Mutating a minibinder against a RelE/ParE family toxin

The target, a bacterial RelE/ParE family toxin from a type II toxin-antitoxin system: MEVVFSQQAELDLEEIADTIAIDSAPAAIRFIQAIREHCARIGLTPLAYPARPELGLDIRCCVHQRYLILFQPGTTSVLVVRILHGSRDLLALFSID

The starting minibinder, 63 residues long: DMEEKFEEFKREVKGEDDKERAIRLMFEMVDEVERSDLSPEEKKKLPRQIVRAAMPFFRRLSQ

Co-folded model of the target and the binder:
Amino acid sequence: MEVVFSQQAELDLEEIADTIAIDSAPAAIRFIQAIREHCARIGLTPLAYPARPELGLDIRCCVHQRYLILFQPGTTSVLVVRILHGSRDLLALFSID
Amino acid sequence: DMEEKFEEFKREVKGEDDKERAIRLMFEMVDEVERSDLSPEEKKKLPRQIVRAAMPFFRRLSQ
Repeated sequence: MEVVFSQQAELDLEEIADTIAIDSAPAAIRFIQAIREHCARIGLTPLAYPARPELGLDIRCCVHQRYLILFQPGTTSVLVVRILHGSRDLLALFSID
Repeated sequence: DMEEKFEEFKREVKGEDDKERAIRLMFEMVDEVERSDLSPEEKKKLPRQIVRAAMPFFRRLSQ
């Protein structure tokens, strides 16, 4: 199944990579590569990952290092909604709307 | 000069379809900055710009 990033997920990834790049640009590049490859693997078996219904209908979660990949399996593709540091208060982030 | 090299890097990565070659270009650009006689402030700022310029390439691969 194809994996698509939302605009906010792309911004999340850019912010994380920019922060890593303060210390090491090569590490930031490797992180971008690794997390996009991990997201591609989600597309192979999206329903194998834990559901997080408290965050929204059809939201599922995949752990990548210290980050959480939040995504929605669709009919033809998987939508990566957010990529957030695991220490974040996820309920607060999703309820602010 | 370093600005010309960075602009050429951006053009090369934009036109590149092979992941391994694009990543090599990115690492080579970082190495050139590290080896240069740029100021410490520029050596801190330019690698971050290299990462930002790489983001469109990785986004393109995910289509």

The site is a helical surface running from target Glu10 to Glu37. Its hydrophobic residues, including Leu13, Pro26, Ile29 and Ile32, lie among charged ones such as Glu14, Asp18, Arg30 and Arg36. The binder meets it with helices 2 and 3.

All structures and binding effects described here are computed rather than measured. Each step makes a mutation in the best design so far, called the reference, and is judged against it.

1. For the Phe58Lys variant, binding to the target probably deteriorates sharply. Phe58, on binder helix 3, rests against target Ile29, Ile32 and Gln33, whereas the lysine variant cannot be placed reliably. A flexible, charged chain is likely a poor substitute for a ring on this mostly nonpolar patch.

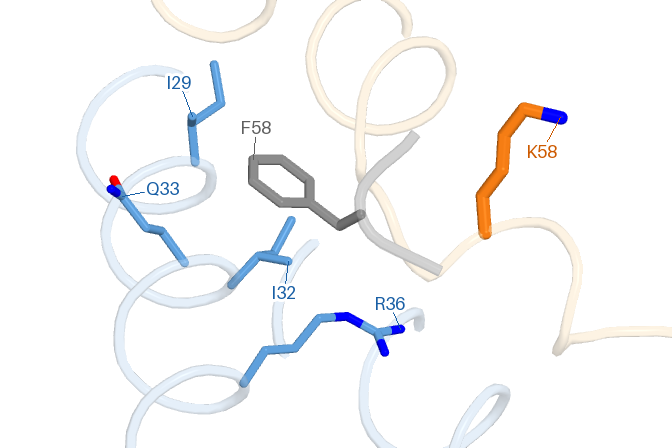
Phe58Lys laid onto the reference pose, with the old side chain in gray, the new one in orange, and target Ile29, Ile32, Gln33 and Arg36 in blue. Only one of the repeated predictions is pictured each time, with dashes for its possible hydrogen bonds; the discussion ignores those that don't recur across predictions.

2. Phe58Tyr in the binder is expected to lower affinity greatly. Tyrosine keeps the ring and adds only a hydroxyl, yet the binding mode becomes uncertain. The patch around target Ile29 and Ile32 may lack either room or a hydrogen-bond partner for that group.

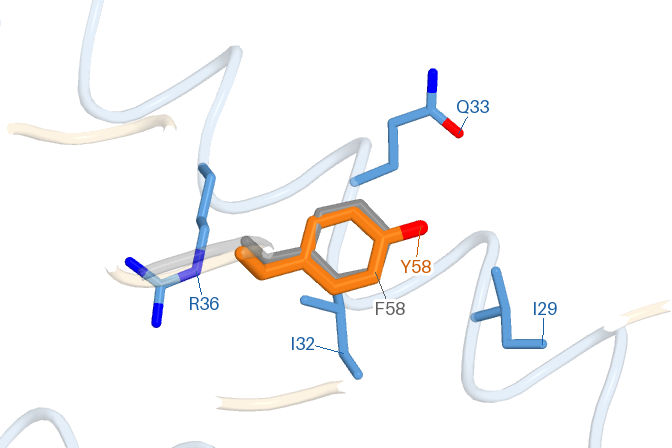
Phe58Tyr beside target Ile29, Ile32, Gln33 and Arg36.

3. The prediction for Pro47Val is a gain in binding, and the variant becomes the reference. Both side chains, on helix 3, only graze target Ala25, but contacts shift elsewhere. Binder Glu20 gains a salt bridge to target Arg30, binder Ile23 settles against that arginine, and binder Arg52 meets target Glu14. Meanwhile binder Val30 leaves target Pro26, and binder Arg48 leaves target Ala21 and Ile22. Proline restricts the backbone, so replacing it may let the helix seat differently.

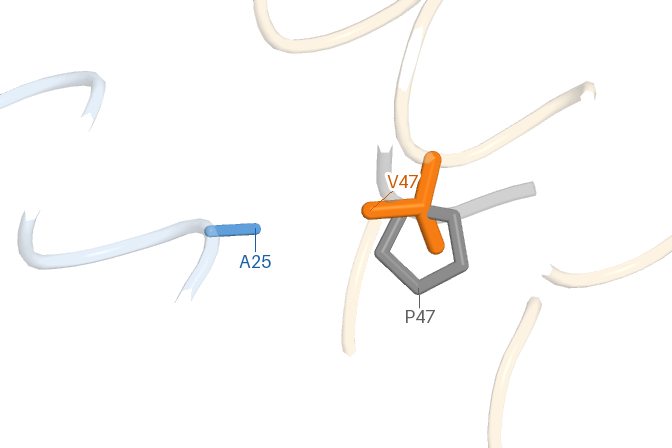
Pro47Val near target Ala25.

4. For this binder, Arg52Phe is predicted to hinder binding severely. Arg52, on helix 3, forms salt bridges with target Glu14 and Asp18; with phenylalanine, no dependable complex emerges. The lost bridges need not be the cause, since a bulky nonpolar ring may itself fit badly beside these acids.

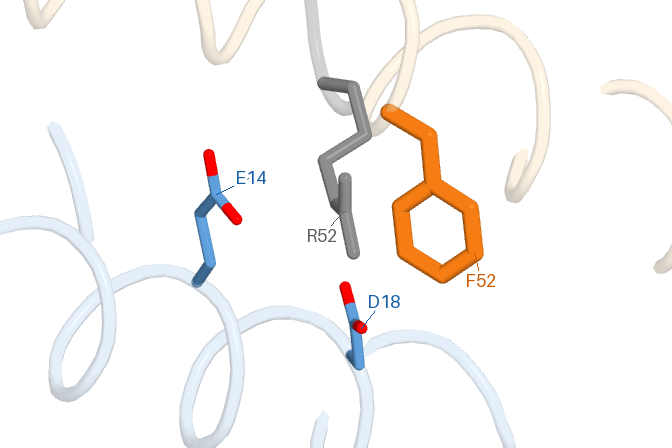
Arg52Phe with target Glu14 and Asp18.

5. Against the reference, Met55Leu is predicted to give a better binder, and it is carried forward. Both residues reach from helix 3 to target Leu13, Glu14 and Ile32, so the contacts alone do not explain the gain. Leucine has fewer rotatable bonds and may give up less freedom on binding.

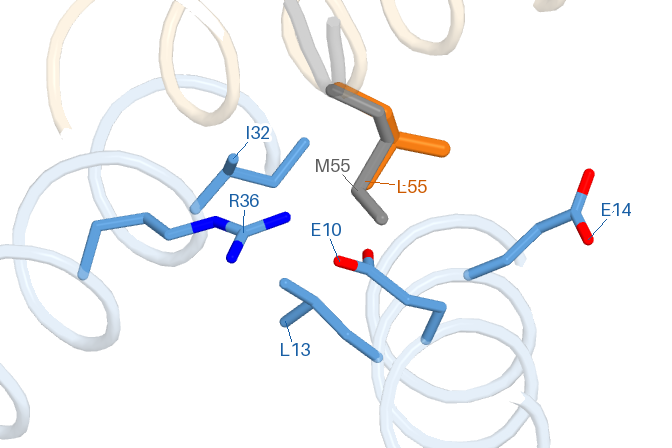
Met55Leu among target Glu10, Leu13, Glu14, Ile32 and Arg36.

6. With Arg59Met, binding probably becomes far weaker. In the reference, Arg59 on helix 3 lies against target Arg36, while the methionine variant has no trustworthy placement. Methionine keeps a long chain but drops the positive charge, which may matter with target Glu10 nearby.

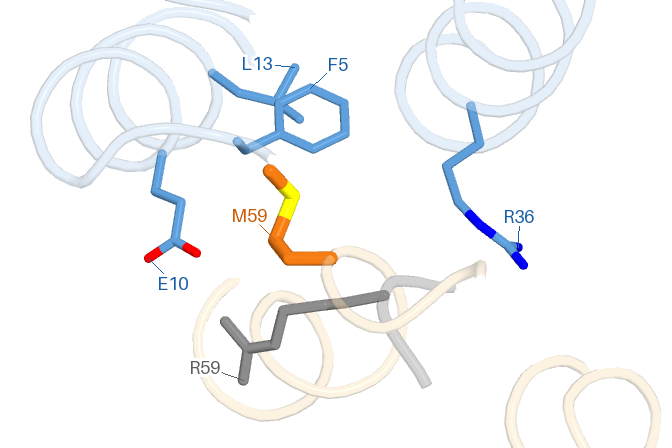
Arg59Met with target Phe5, Glu10, Leu13 and Arg36.

7. Leu55Ile is expected to leave affinity about intact. Isoleucine touches the same target residues, Leu13, Glu14 and Ile32, suggesting that this spot accepts either branched aliphatic shape. The reference keeps leucine.

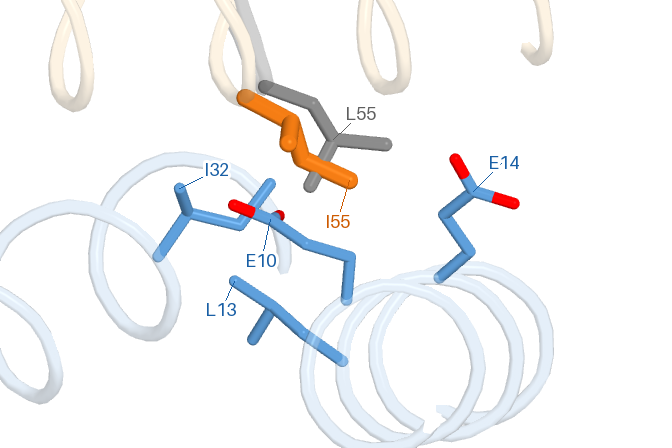
Leu55Ile beside target Glu10, Leu13, Glu14 and Ile32.

8. The computed call for Phe58His is a large loss. Binder Phe58 now sits against target Ile32 and Gln33, and with histidine the complex is no longer well defined. A smaller, more polar ring apparently cannot reproduce that packing.

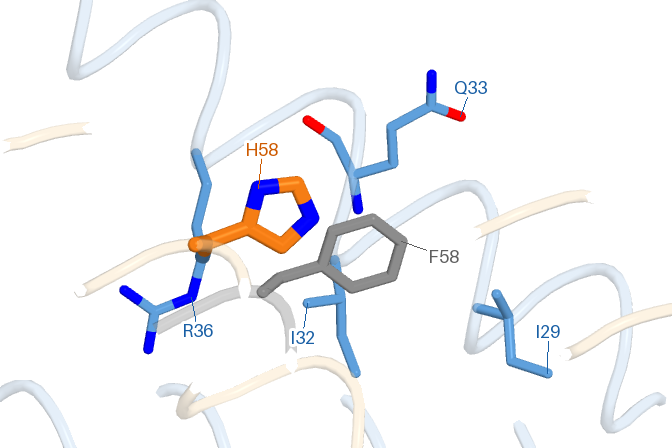
Phe58His with target Ile29, Ile32, Gln33 and Arg36.

9. Phe58Ile is modelled as strongly hindering binding. No credible arrangement replaces the ring's contacts with target Ile32 and Gln33. Isoleucine is nonpolar but shorter and branched near the backbone, so hydrophobicity alone seems insufficient.

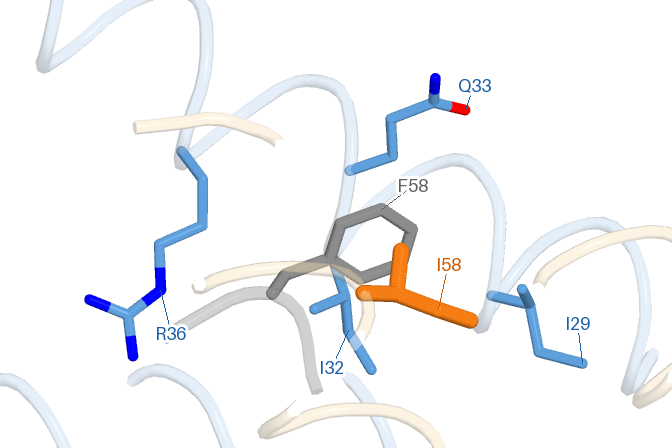
Phe58Ile laid onto the reference pose, near target Ile29, Ile32, Gln33 and Arg36.

10. Compared with the reference, Phe58Glu is predicted to make a much poorer binder. Its position on the target is unresolved. Taking the ring's place against target Ile32 would probably mean stripping water from a carboxylate, which is costly.

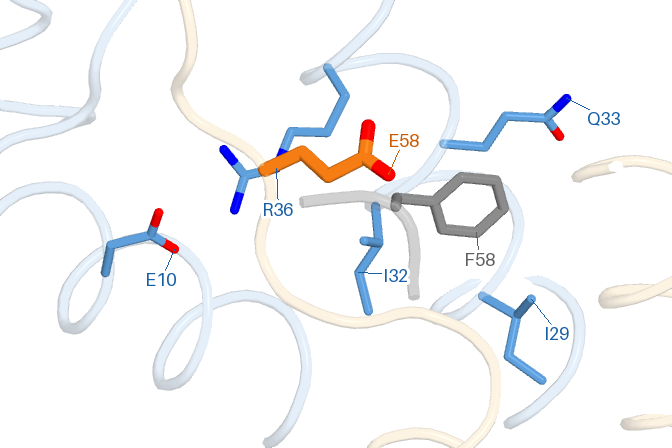
Phe58Glu overlaid on the reference pose, with target Glu10, Ile29, Ile32, Gln33 and Arg36.

11. For the Phe58Leu variant, binding probably falls steeply. Leucine is hydrophobic and well suited to a helix, yet it too yields no convincing complex. Together, the substitutions at binder position 58 suggest that the surface at target Ile32 and Gln33 selects for the size and flatness of a plain phenyl ring.

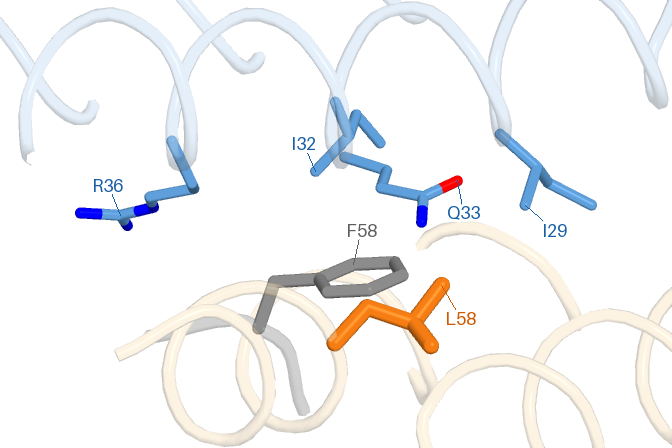
Phe58Leu overlaid on the reference pose, beside target Ile29, Ile32, Gln33 and Arg36.

12. Ile23Phe is expected to reduce affinity drastically. Ile23, on binder helix 2, leans on target Arg30, and the variant cannot be positioned with any certainty. The larger, rigid ring may crowd the space between this helix and the target.

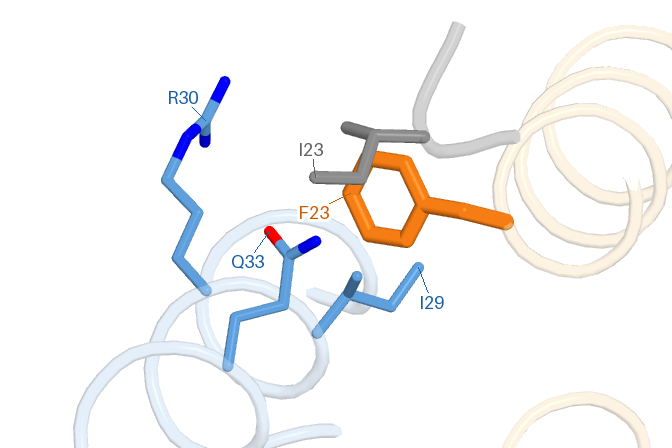
Ile23Phe with target Ile29, Arg30 and Gln33.

13. The predicted result for Arg48Asn is essentially no change, and the reference stands. Arg48, on helix 3, forms a salt bridge with target Asp18, while asparagine merely brushes target Ala21. Binder Arg59 picks up target Glu10, and binder Ile23 loses target Arg30. The bridge appears dispensable, as surface ion pairs often are when water competes for both partners.

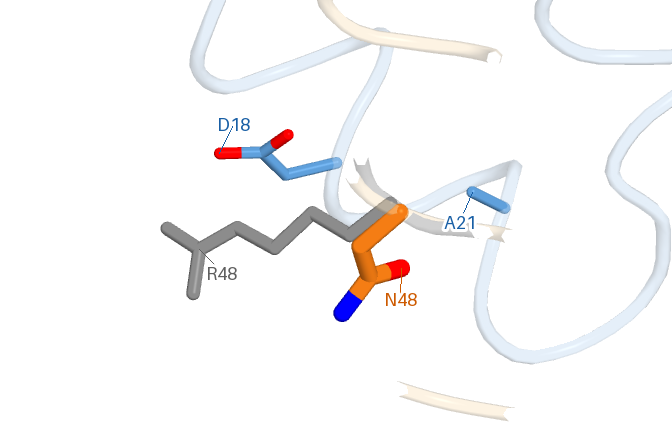
Arg48Asn near target Asp18 and Ala21.

14. For this binder, Ala54Met is computed to hinder binding badly. Ala54, on helix 3, fits against target Ile29 and Ile32, and methionine keeps only Ile29. Binder Arg48 gains target Ala21 and Ile22, and binder Phe58 gains target Ile29. On helix 2, however, Ile23 and Phe27 both lose target Arg30, and Phe27 also loses target Ile29. The longer side chain may act as a wedge that tips helix 2 away.

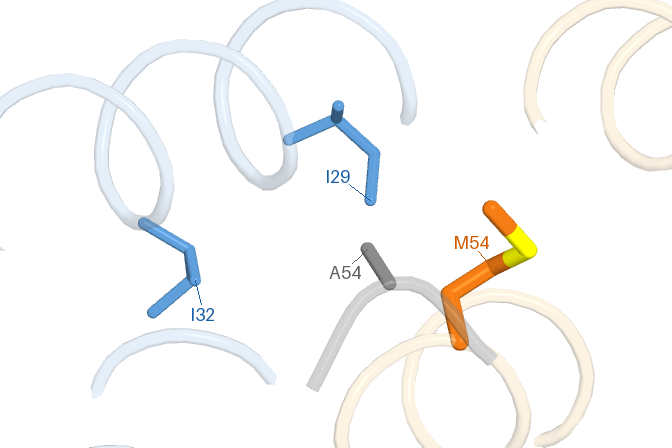
Ala54Met beside target Ile29 and Ile32.

15. Against the reference, Ile23His is predicted to leave a far weaker binder. Where isoleucine lay against target Arg30, histidine gives no reliable binding mode. Both a polar and a nonpolar ring fare poorly here, which points to shape as the likelier problem.

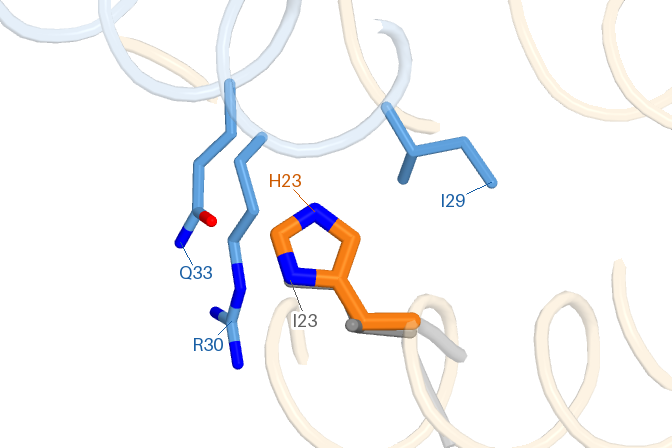
Ile23His laid onto the reference pose, with target Ile29, Arg30 and Gln33.

16. For the Pro56Ala variant, binding probably improves, making it the new reference. Neither residue keeps a lasting contact with the target. Elsewhere, binder Arg59 gains target Glu10, while binder Val51 loses target Ala21, Ala25 and Ala28. The benefit is presumably indirect: alanine supplies the backbone hydrogen bond that proline cannot, and may steady helix 3 between binder Leu55 and Phe58.

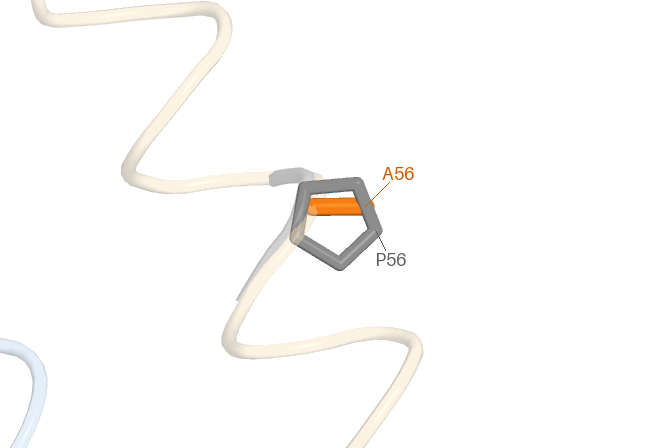
Pro56Ala, with no target residue close enough to be drawn.

17. Arg59Lys is expected to leave affinity much as it is, so arginine stays. Lysine preserves the contacts with target Glu10 and Arg36. Set beside the methionine result, this suggests that a long, positively charged side chain matters more than arginine's particular head group.

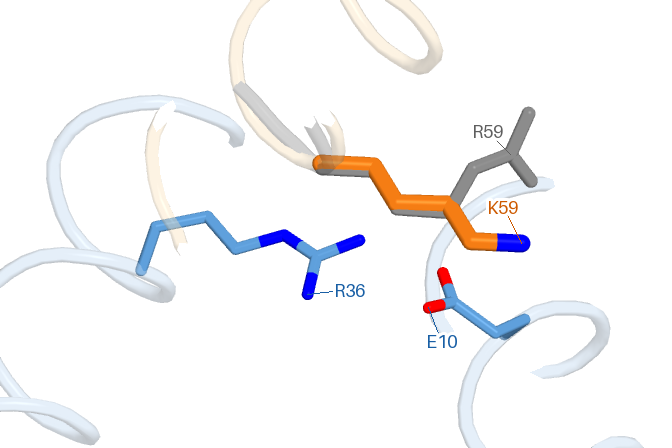
Arg59Lys with target Glu10 and Arg36.

18. The computed call for Arg52Val is no real change, and the mutation is not kept. Valine gives up the salt bridges to target Glu14 and Asp18 and makes no consistent contact of its own. The loss with phenylalanine therefore more plausibly reflects the added ring than the missing charge, although the reference has changed between those steps.

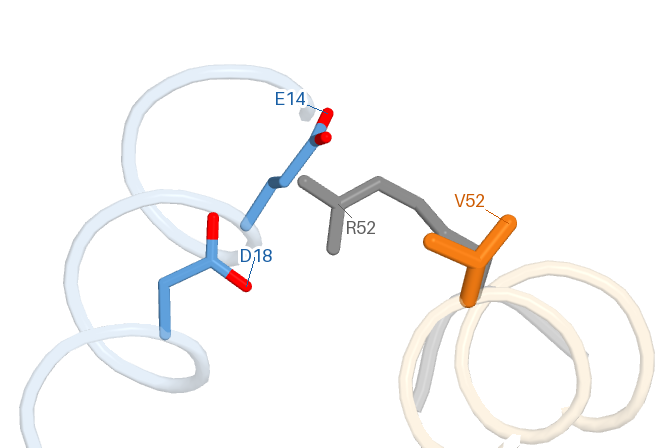
Arg52Val near target Glu14 and Asp18.

The best design overall is Pro47Val/Met55Leu/Pro56Ala, predicted to bind far better than the start and modelled with a confident interface.

Its sequence: DMEEKFEEFKREVKGEDDKERAIRLMFEMVDEVERSDLSPEEKKKLVRQIVRAALAFFRRLSQ

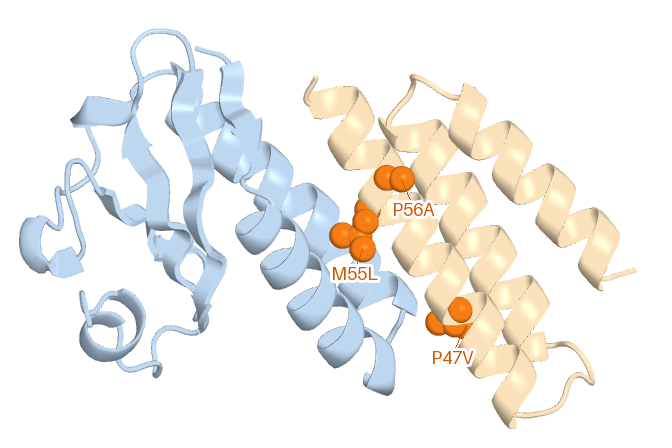
The final complex, with the target in pale blue, the binder in pale orange, and the side chains of Pro47Val/Met55Leu/Pro56Ala as orange spheres.

Against this target, the predictions favor a closely fitted nonpolar face on binder helix 3. That means phenylalanine at 58 against target Ile32 and Gln33, leucine or isoleucine at 55 against target Leu13, Glu14 and Ile32, and a small residue, alanine, at 54 against target Ile29. They also favor arginine or lysine at binder position 59, near target Glu10 and Arg36, and valine at 47 and alanine at 56 in place of prolines.

On binder helix 2, isoleucine is preferred to either ring tried at 23, and ends up against target Gln33. Binder Met26, Phe27 and Val30 cover the surface around target Pro26 and Ile29, and binder Lys19 pairs with target Glu37, though these positions are untested.

The salt bridges from binder Arg48 and Arg52 each appear expendable when removed alone. The changes the predictions disfavor are replacing Phe58, even conservatively, adding bulk at 54, placing rings at 23 or 52, and removing the charge at 59.